# Designing a Minibinder for an Acidic, Proline-Lined Loop Site

How does a small helical protein hold on to a surface made of loops? The target here is the L,D-TPase catalytic domain-containing protein from Bacteria, whose family is known for cross-linking the bacterial cell wall. The site poses a mixed problem. Several acidic side chains invite positive charge, but a positive residue sits among them, and prolines beside them offer greasy surface with little to hydrogen-bond. A binder has to satisfy charge and bury nonpolar surface at once.

Every structure and every outcome below is computed, not measured, so read each binding effect as a model's prediction.

Target sequence: MSDIEVYSDGIVIFDGKKYKAAIGRSGVTNNKAEGDGGSPAGCFPIRKIFFRKDKISVPETSFVIEAIGDDMGWSDDPEREEYNTLIKLPYEGSHEKLWREDDLYDLIVVLGYNDDPPISGKGSAIFMHVARPVYTPTEGCVALSLENLKEILEKAGRDTRVCIRE

Starting binder sequence: VIIQILEKMLKIARSMAKRIRKIMKKLRRENPGVKANQKNGKNQKAKKIFSPLRQIYFFVMALIRILRRMLRRAKKAQQ

Folding the sequences together gives this model.
């Protein structure tokens, strides 16, 4: 069973196949900080899958999967206890809304970066998610087309990790 | 017994975090432009105090998160 290998040139290799991806605008970093625009180097477990049930059919996957509600957010507030965890809206701290108006969060793969426990300021909300059509760089996430994400999740086993390489 | 100890430790850690945050808020209010990453301000003395306080605050946050996990696990083990 192979891991999902993400490279700094925007190539993902999994199960002998290459996929196009966008990564953080600052490239891959071994010393990520909140807001630095970098994708963290390392191998991370897949924690959970979220999807827009109103926009796409449920992906085939071995991982825990949950439909996105309009009250779901993800805290990126380093001063809050909930830093780098799922939170319920409304929320007083800094956060992302998971229910977006665009297609970027139609499918979300939560990666286990800085979550055991989260260390404030070391970075938050590192996902694999849907890419913009022109593969615009992210703030640290790894973005692939919806079709490619679905294919990867169908093939990935419960022990498959996402390894981000310099 | 273990749950009660963890709850007390969590209460203390949260109290420490609240006090530090209050001090940092006061420093920001009294010294506009004091942030750890500002280089061109005139508040260099306040910067020297603010940055270590913020690091201590983040350490206490990590401790709170560890205690919360330990408490969850202890409560689950009692089920």
């Amino acid at each position: 069973m192979s891991d999902i290998e993400v490279y700094s040139d925007g190539i993902v290799i999994f199960d002998g196949k290459k996929y196009k991806a966008a990564i953080g605008r600052s490239g891959v970093t071994n010393n990520k900080a909140e807001g630095d625009g970098g994708s963290p180097a390392g191998c991370f477990p897949i924690r959970k899958i979220f999807f827009r049930k109103d926009k796409i059919s449920v992906p085939e996957t071995s991982f825990v999967i949950e439909a996105i509600g309009d009250d779901m957010g993800w805290s990126d507030d380093p001063e809050r206890e909930e830093y780098n965890t799922l939170i319920k809206l409304p929320y007083e701290g800094s956060h992302e809304k998971l229910w977006r108006e665009d297609d970027l969060y139609d499918l979300i793969v939560v990666l286990g970066y800085n979550d055991d426990p989260p260390i404030s300021g070391k970075g938050s909300a590192i996902f694999m998610h849907v890419a913009r059509p022109v593969y615009t760089p992210t703030e640290g996430c790894v973005a692939l087309s919806l079709e490619n994400l679905k294919e990867i999740l169908e093939k990935a086993g419960r022990d498959t990790r996402v390894c981000i390489r310099e | 017994v273990i749950i009660q100890i963890l709850e007390k430790m969590l209460k203390i850690a949260r109290s420490m975090a609240k006090r530090i945050r209050k001090i940092m808020k006061k420093l920001r209010r009294e010294n506009p432009g004091v942030k750890a990453n500002q280089k061109n301000g005139k508040n260099q003395k306040a910067k020297k105090i603010f940055s270590p306080l913020r690091q201590i605050y983040f350490f206490v946050m990590a401790l709170i998160r560890i205690l919360r996990r330990m408490l969850r696990r202890a409560k689950k083990a009692q089920q």

The target's site comprises P78, E79, R80, E81 and Y83 in one stretch, and D116, P117, P118, I119, S120 and G121 in another. The binder meets it with two helices. On helix 1, R14 forms a salt bridge with the target's E81, while R21 and R28 do the same with E79. Helix 2 supplies most of the rest, including F58 against P78 and S120, and R65, which hydrogen-bonds to the target's backbone at R80, E81 and P118. In each trial below, the parent is the best design so far.

## 1. Positions 57 and 62

What happens if a polar aromatic is removed at one point on helix 2 and another is added nearby? The mutations are Y to L at position 57 and A to Y at position 62. In the parent, Y57 packs against the target's E79 and hydrogen-bonds to its backbone, while A62 only grazes I119.

The variant is a better predicted binder, so L57 and Y62 both carry forward. L57 still packs on E79, without the hydrogen bond, and Y62 now covers P117 and I119. The larger aromatic surface at position 62 probably suits this nonpolar patch, though the pair was never separated.

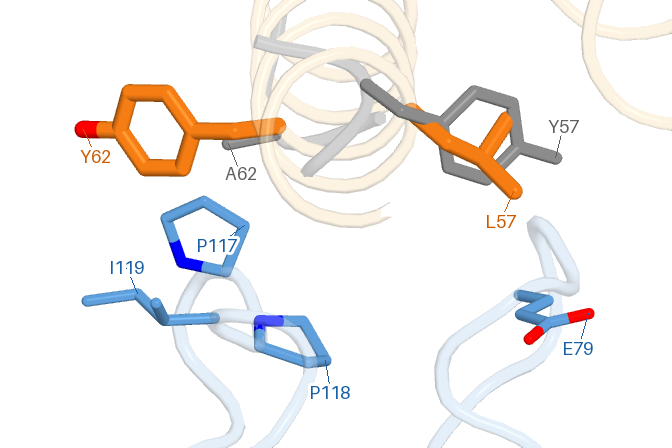
Y to L at position 57 and A to Y at position 62, near target residues E79, P117, P118 and I119, with the old side chains gray, the new ones orange and the target's residues blue. Here and below, any dashes link polar atoms that lie close in one sampled model; only those that persist from model to model count as bonds in the text.

## 2. Positions 14, 28 and 64

Does the binder need its helix 1 charges? This variant combines R to L at position 14, R to M at position 28 and I to N at position 64. The parent's R14 and R28 form salt bridges with the target's E81 and E79, and I64 packs on E81.

The triple variant scores far below the parent, which stays in place. The model no longer places the binder reliably, so there are no new contacts to interpret. Losing two positive charges opposite acidic residues is a likely contributor, but the three mutations cannot be told apart.

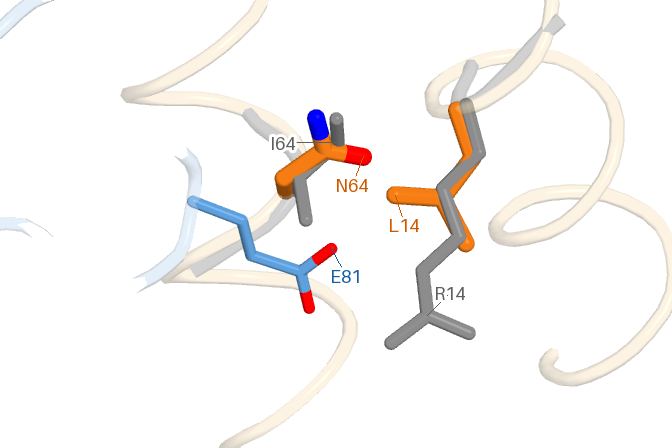
R to L at position 14 and I to N at position 64, laid onto the earlier design's pose near target residue E81.

## 3. Positions 54 and 65

Can helix 2 manage with less arginine? The mutations are R to A at position 54 and R to K at position 65. R54 forms a salt bridge with the target's E79. R65 does far more: it hydrogen-bonds to the backbone of R80, E81 and P118 and to S120, and packs on P117 and P118.

The calculation strongly disfavors the pair, and the parent is kept. With no dependable pose, the replacements' contacts are unknown. Lysine keeps the charge at position 65 but has fewer hydrogen-bonding groups than arginine, which may matter where one side chain serves so many partners.

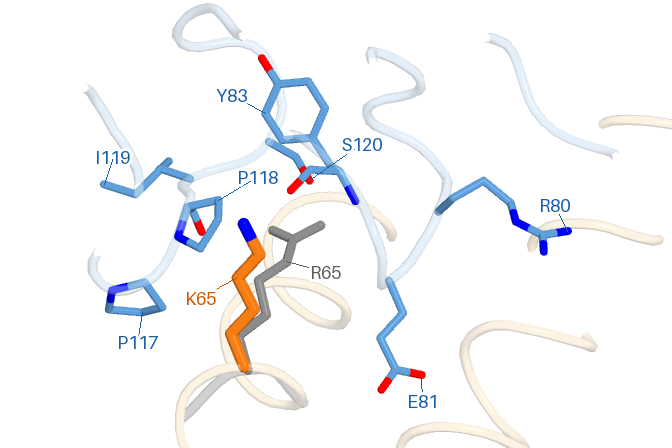
R to K at position 65, laid onto the earlier design's pose near target residues R80, E81, Y83, P117, P118, I119 and S120.

## 4. Positions 39 and 68

What if the charge facing an acidic residue is reversed? Here K to L at position 39, in the loop between the helices, joins R to E at position 68 on helix 2. K39 has no lasting contact with the target, whereas R68 packs on E81 and forms a salt bridge with it.

This variant is expected to be a much weaker binder, and the parent remains. Its binding pose is too uncertain to read. Putting a glutamate opposite the target's own glutamate should replace attraction with repulsion, a plausible reason for the drop, although K39L came along too.

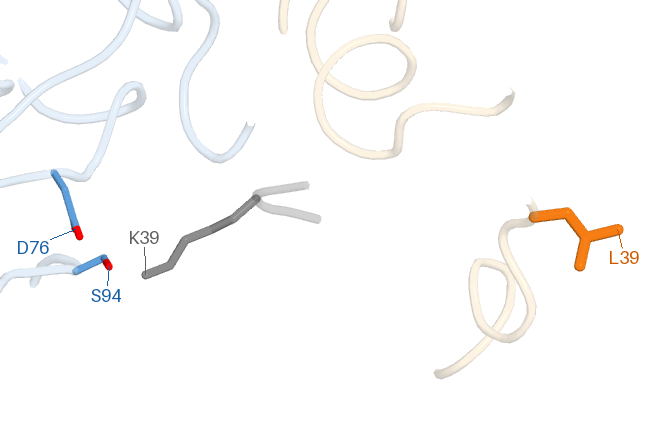
K to L at position 39, laid onto the earlier design's pose near target residues D76 and S94.

## 5. Positions 39, 57 and 68

Could a lysine at position 57 compensate for a charge removed at 68? The mutations are K to Y at position 39, L to K at position 57 and R to Y at position 68. In the parent, K39 is free of the target, L57 packs on E79, and R68 pairs with E81.

The combination is predicted to be severely harmful, and the parent does not change. Again the model settles on no credible arrangement. Tyrosine cannot supply the positive charge that R68 offered E81, but the loss may have other sources among the three.

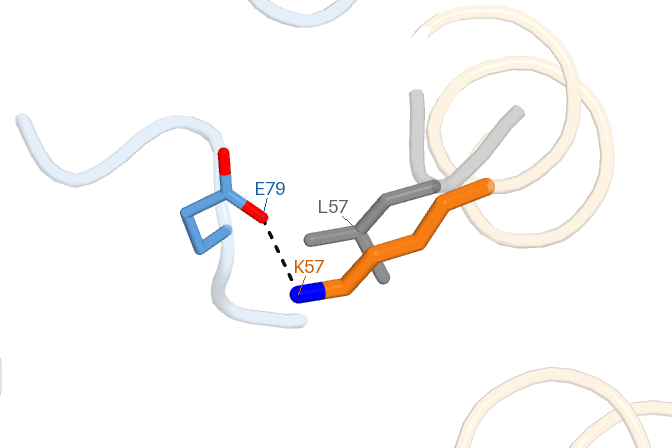
L to K at position 57, near target residue E79.

## 6. Position 54

Is arginine itself required at position 54, or will another positive residue do? The only mutation is R to K at position 54, where R54 forms a salt bridge with the target's E79.

The variant scores level with the parent, which is retained. K54 makes no lasting contact with the target in the model, so the salt bridge disappears at no predicted cost. The contacts do not explain why; perhaps the other positive residues around E79 make this one dispensable.

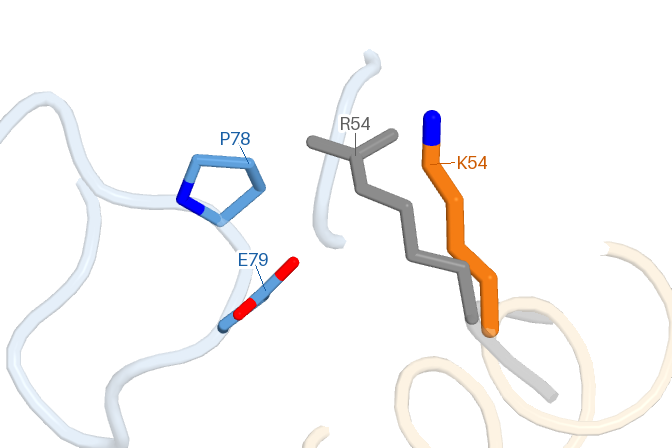
R to K at position 54, near target residues P78 and E79.

## 7. Positions 58, 61 and 69

How freely can the center of helix 2 be repacked? This variant swaps F to M at position 58, M to F at position 61 and R to N at position 69. F58 packs on the target's P78 and S120, and M61 on E79, R80 and E81. R69 packs on P117, forms a salt bridge with D116 and hydrogen-bonds to its backbone.

The result is a far poorer predicted binder, and the parent holds. No pose is reliable enough to show what the new residues do. Asparagine is shorter than arginine and uncharged, which could weaken the hold on D116, but the blame cannot be divided.

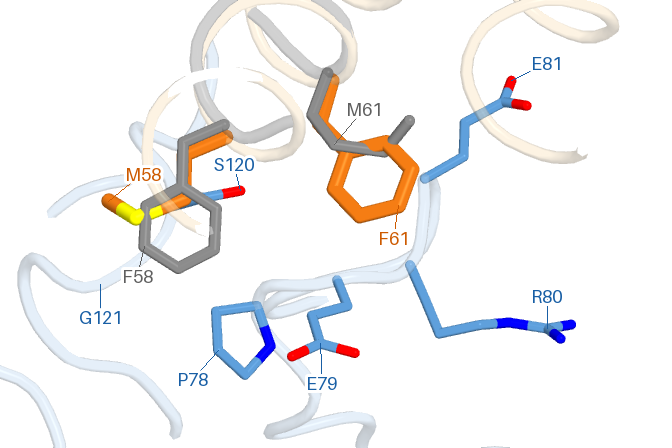
F to M at position 58 and M to F at position 61, laid onto the earlier design's pose near target residues P78, E79, R80, E81, S120 and G121.

## 8. Positions 39, 57 and 58

Does lysine at position 57 fare differently in other company? It returns here as L to K, with K to N at position 39 and F to L at position 58. K39 still touches nothing steadily, L57 packs on E79, and F58 rests on P78 and S120.

The calculation disfavors this variant, though less severely than the previous one, and the parent stays. K57 does gain a salt bridge with E79, but R28 loses its own, and R21 loses a hydrogen bond to that residue's backbone. L58 packs on E79 instead of P78 and S120. One new charge pair may simply have displaced another.

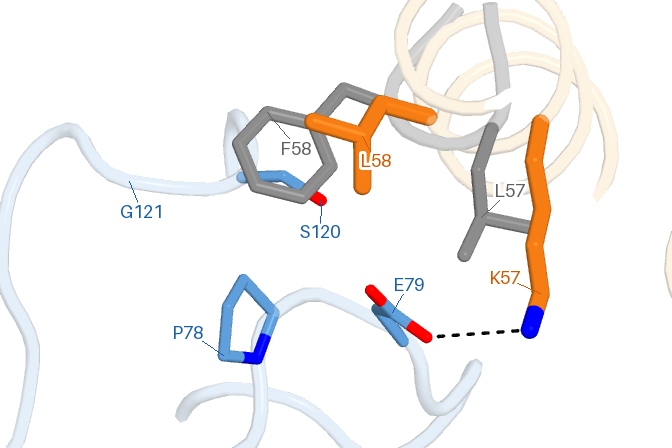
F to L at position 58 and L to K at position 57, near target residues P78, E79, S120 and G121.

## 9. Position 14

What does the charge at position 14 contribute on its own? The single mutation is R to Q at position 14, where R14 forms a salt bridge with the target's E81.

The variant is expected to be a weaker binder, so R14 is kept. Q14 makes only marginal contact with E81, and M61 stops packing there, while F58 gains contact with E79. Glutamine is polar but neutral, so the lost charge pairing is the likeliest reason.

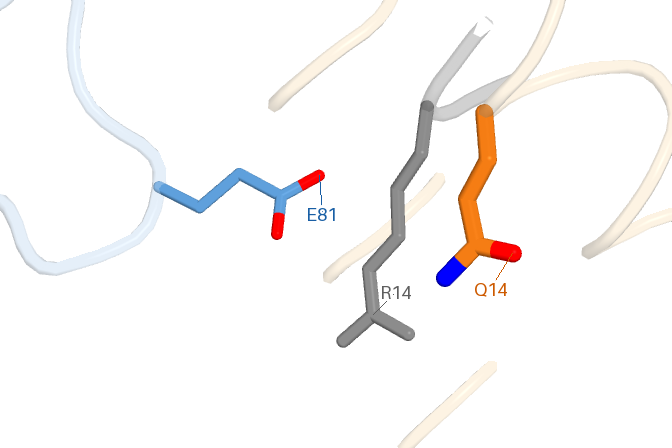
R to Q at position 14, near target residue E81.

## 10. Position 61

Would a branched nonpolar side chain serve as well as a flexible one? The mutation is M to L at position 61. M61 packs on the target's E79, R80 and E81.

The variant scores above the parent, and L61 carries forward. It packs on the same three residues, while F58 and M24 now also pack on E79. R21 comes close to the target's R80, a like-charge approach that would not be expected to help. Leucine's less flexible side chain may be easier to hold in place.

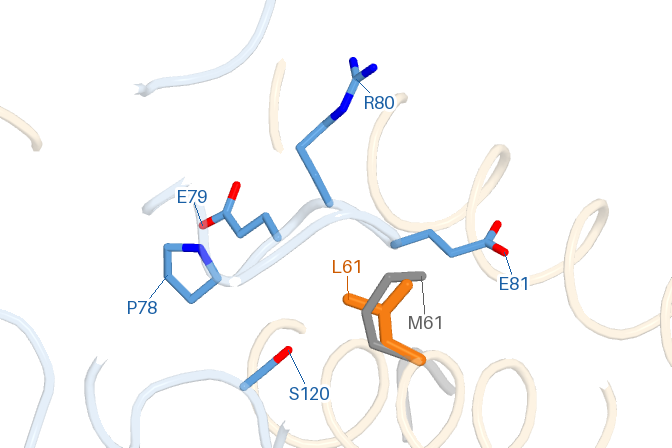
M to L at position 61, near target residues P78, E79, R80, E81 and S120.

## 11. Position 28

Can lysine stand in for arginine on helix 1? The mutation is R to K at position 28, where R28 forms a salt bridge with the target's E79.

It is predicted to be harmless but brings no gain, so the parent keeps R28. K28 forms the same salt bridge, consistent with positive charge being what counts here.

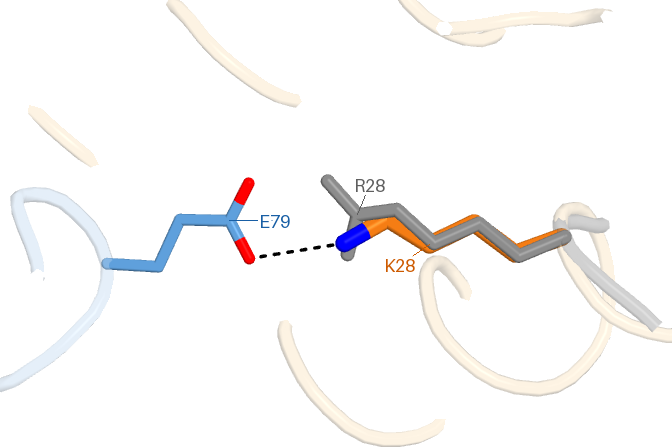
R to K at position 28, near target residue E79.

## 12. Positions 64, 68 and 69

Can the end of helix 2 be trimmed while keeping its character? The mutations are I to V at position 64, R to K at position 68 and R to Q at position 69. I64 packs on the target's E81 and R68 forms a salt bridge with it. R69 pairs with D116 and packs on P117.

The calculation favors the trio, so V64, K68 and Q69 all join the parent. V64 still packs on E81, K68 keeps the salt bridge, and Q69 hydrogen-bonds to D116 while packing on P117. These milder swaps preserve the main contacts, but which one helps is unresolved.

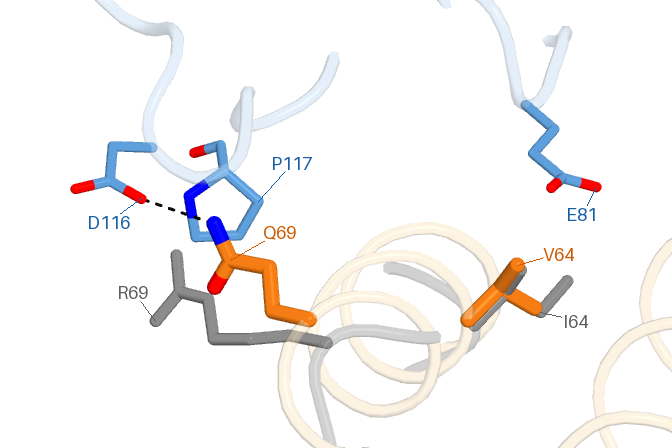
R to Q at position 69 and I to V at position 64, near target residues E81, D116 and P117.

## 13. Position 66

How much does the nonpolar contact at position 66 matter? The mutation is I to T at position 66, where I66 packs on the target's P117.

The variant is neither favored nor disfavored, and the parent retains I66. T66 hardly reaches P117. Since Y62 and Q69 also pack on that proline, the contact may be partly redundant.

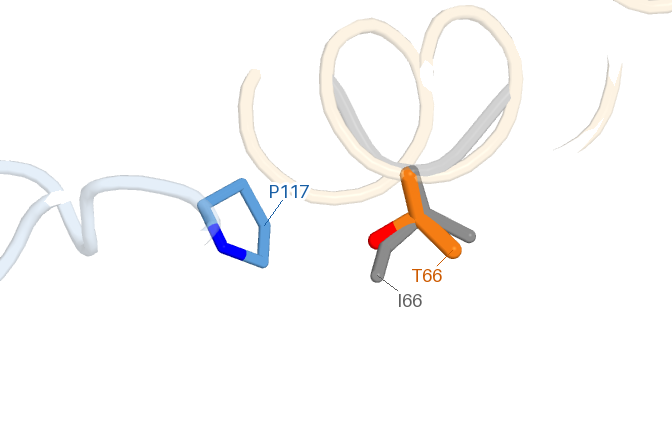
I to T at position 66, near target residue P117.

## 14. Positions 14, 58 and 66

What if polar groups replace both a charge and an aromatic? The variant carries R to H at position 14, F to Q at position 58 and I to V at position 66. R14 pairs with E81, F58 packs on P78, E79 and S120, and I66 packs on P117.

It is a far poorer predicted binder, leaving the parent as it was. H14 hydrogen-bonds to E81, Q58 keeps only S120, and V66 has slight contact with P117. Glutamine's polar side chain is a poor substitute for phenylalanine beside a proline, a likely part of the loss.

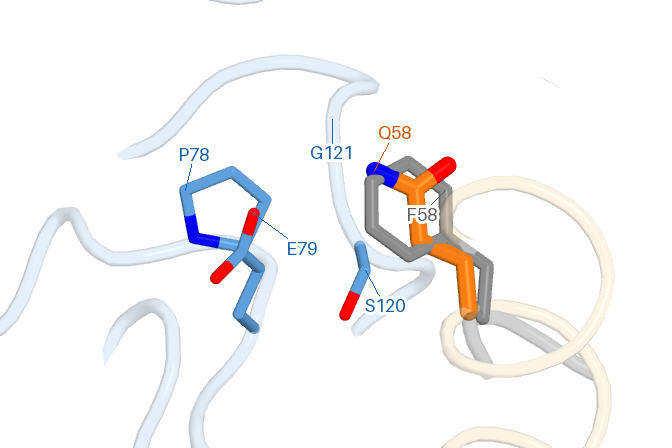
F to Q at position 58, near target residues P78, E79, S120 and G121.

## 15. Position 31

Does a loop residue away from the site affect the prediction? The mutation is N to Y at position 31, where N31 has no steady contact with the target.

The variant scores about the same as the parent, which keeps N31. Y31 finds no steady contact either, so the flat result is unsurprising.

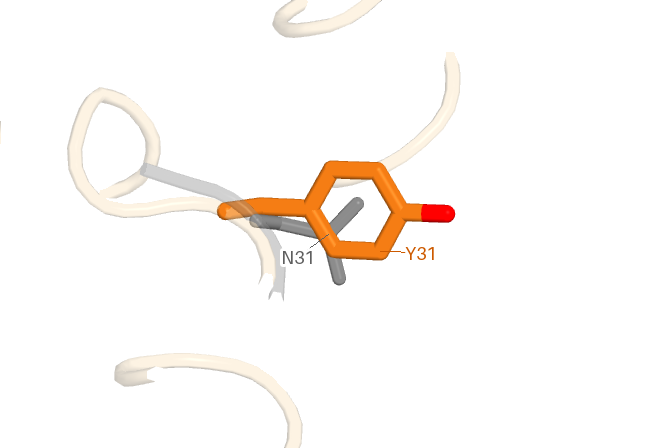
N to Y at position 31, where no target residue is close enough to be drawn.

## 16. Positions 14 and 28

Could an aromatic residue replace the charge at position 14? R to F at position 14 is paired with R to H at position 28. The parent's arginines form salt bridges with the target's E81 and E79, respectively.

The pair is predicted to be very harmful, and the parent stands. F14 packs on E81, H28 makes no steady contact, and V64 loses its packing on E81. Phenylalanine can touch a glutamate but cannot neutralize its charge, which probably contributes.

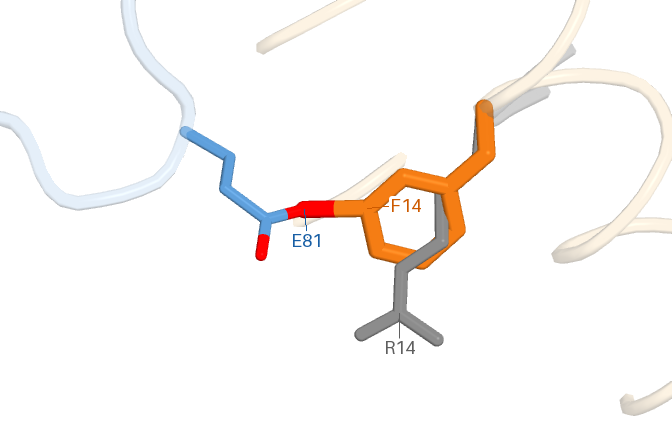
R to F at position 14, near target residue E81.

## The final design

The best design is the parent from trial 12, carrying L57, Y62, L61, V64, K68 and Q69. It scores far above the starting binder.

Final binder sequence: VIIQILEKMLKIARSMAKRIRKIMKKLRRENPGVKANQKNGKNQKAKKIFSPLRQILFFVLYLVRILKQMLRRAKKAQQ

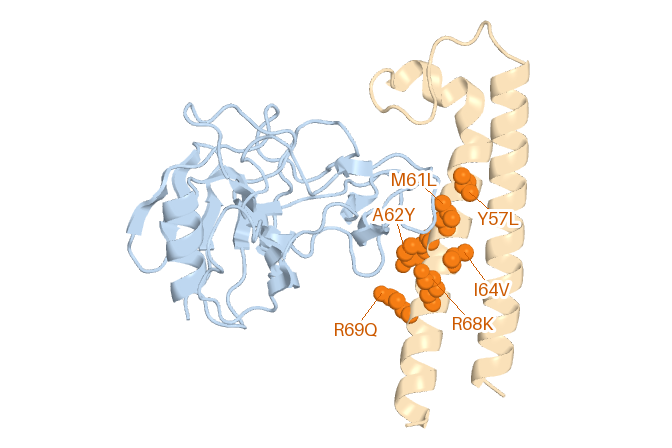
The whole final complex, with the target pale blue, the binder pale orange and the side chains that differ from the start shown as orange spheres.

## What this target wants from a binder

The predictions favor positive charge facing the target's acidic residues. Position 14 gives the clearest case: glutamine alone is harmful, and leucine, histidine and phenylalanine all appear in losing combinations, so arginine is the safest choice opposite E81. Position 28 accepts arginine or lysine opposite E79. Position 68 works with either too, while glutamate and tyrosine occur only in variants that fare badly. Position 54 tolerates lysine even without its salt bridge. Position 65 is best left as arginine, given its many contacts, although lysine was tried there only alongside another mutation.

Between the charges, the predictions favor nonpolar packing. Leucine beats methionine at position 61 in a clean comparison. Phenylalanine at position 58 covers P78, E79 and S120, and methionine, leucine and glutamine there all belong to losing combinations. Leucine at 57 and tyrosine at 62 arrived together in an improvement, as did valine at 64, lysine at 68 and glutamine at 69, so their separate shares are unknown. Position 66 is more forgiving, accepting threonine in place of isoleucine.

What to avoid, then, is giving up the charge at position 14, placing negative charge opposite E81, or trading the phenylalanine at 58 for something polar. The first warning rests on a single-mutation test; the other two come from mixed variants and deserve more caution.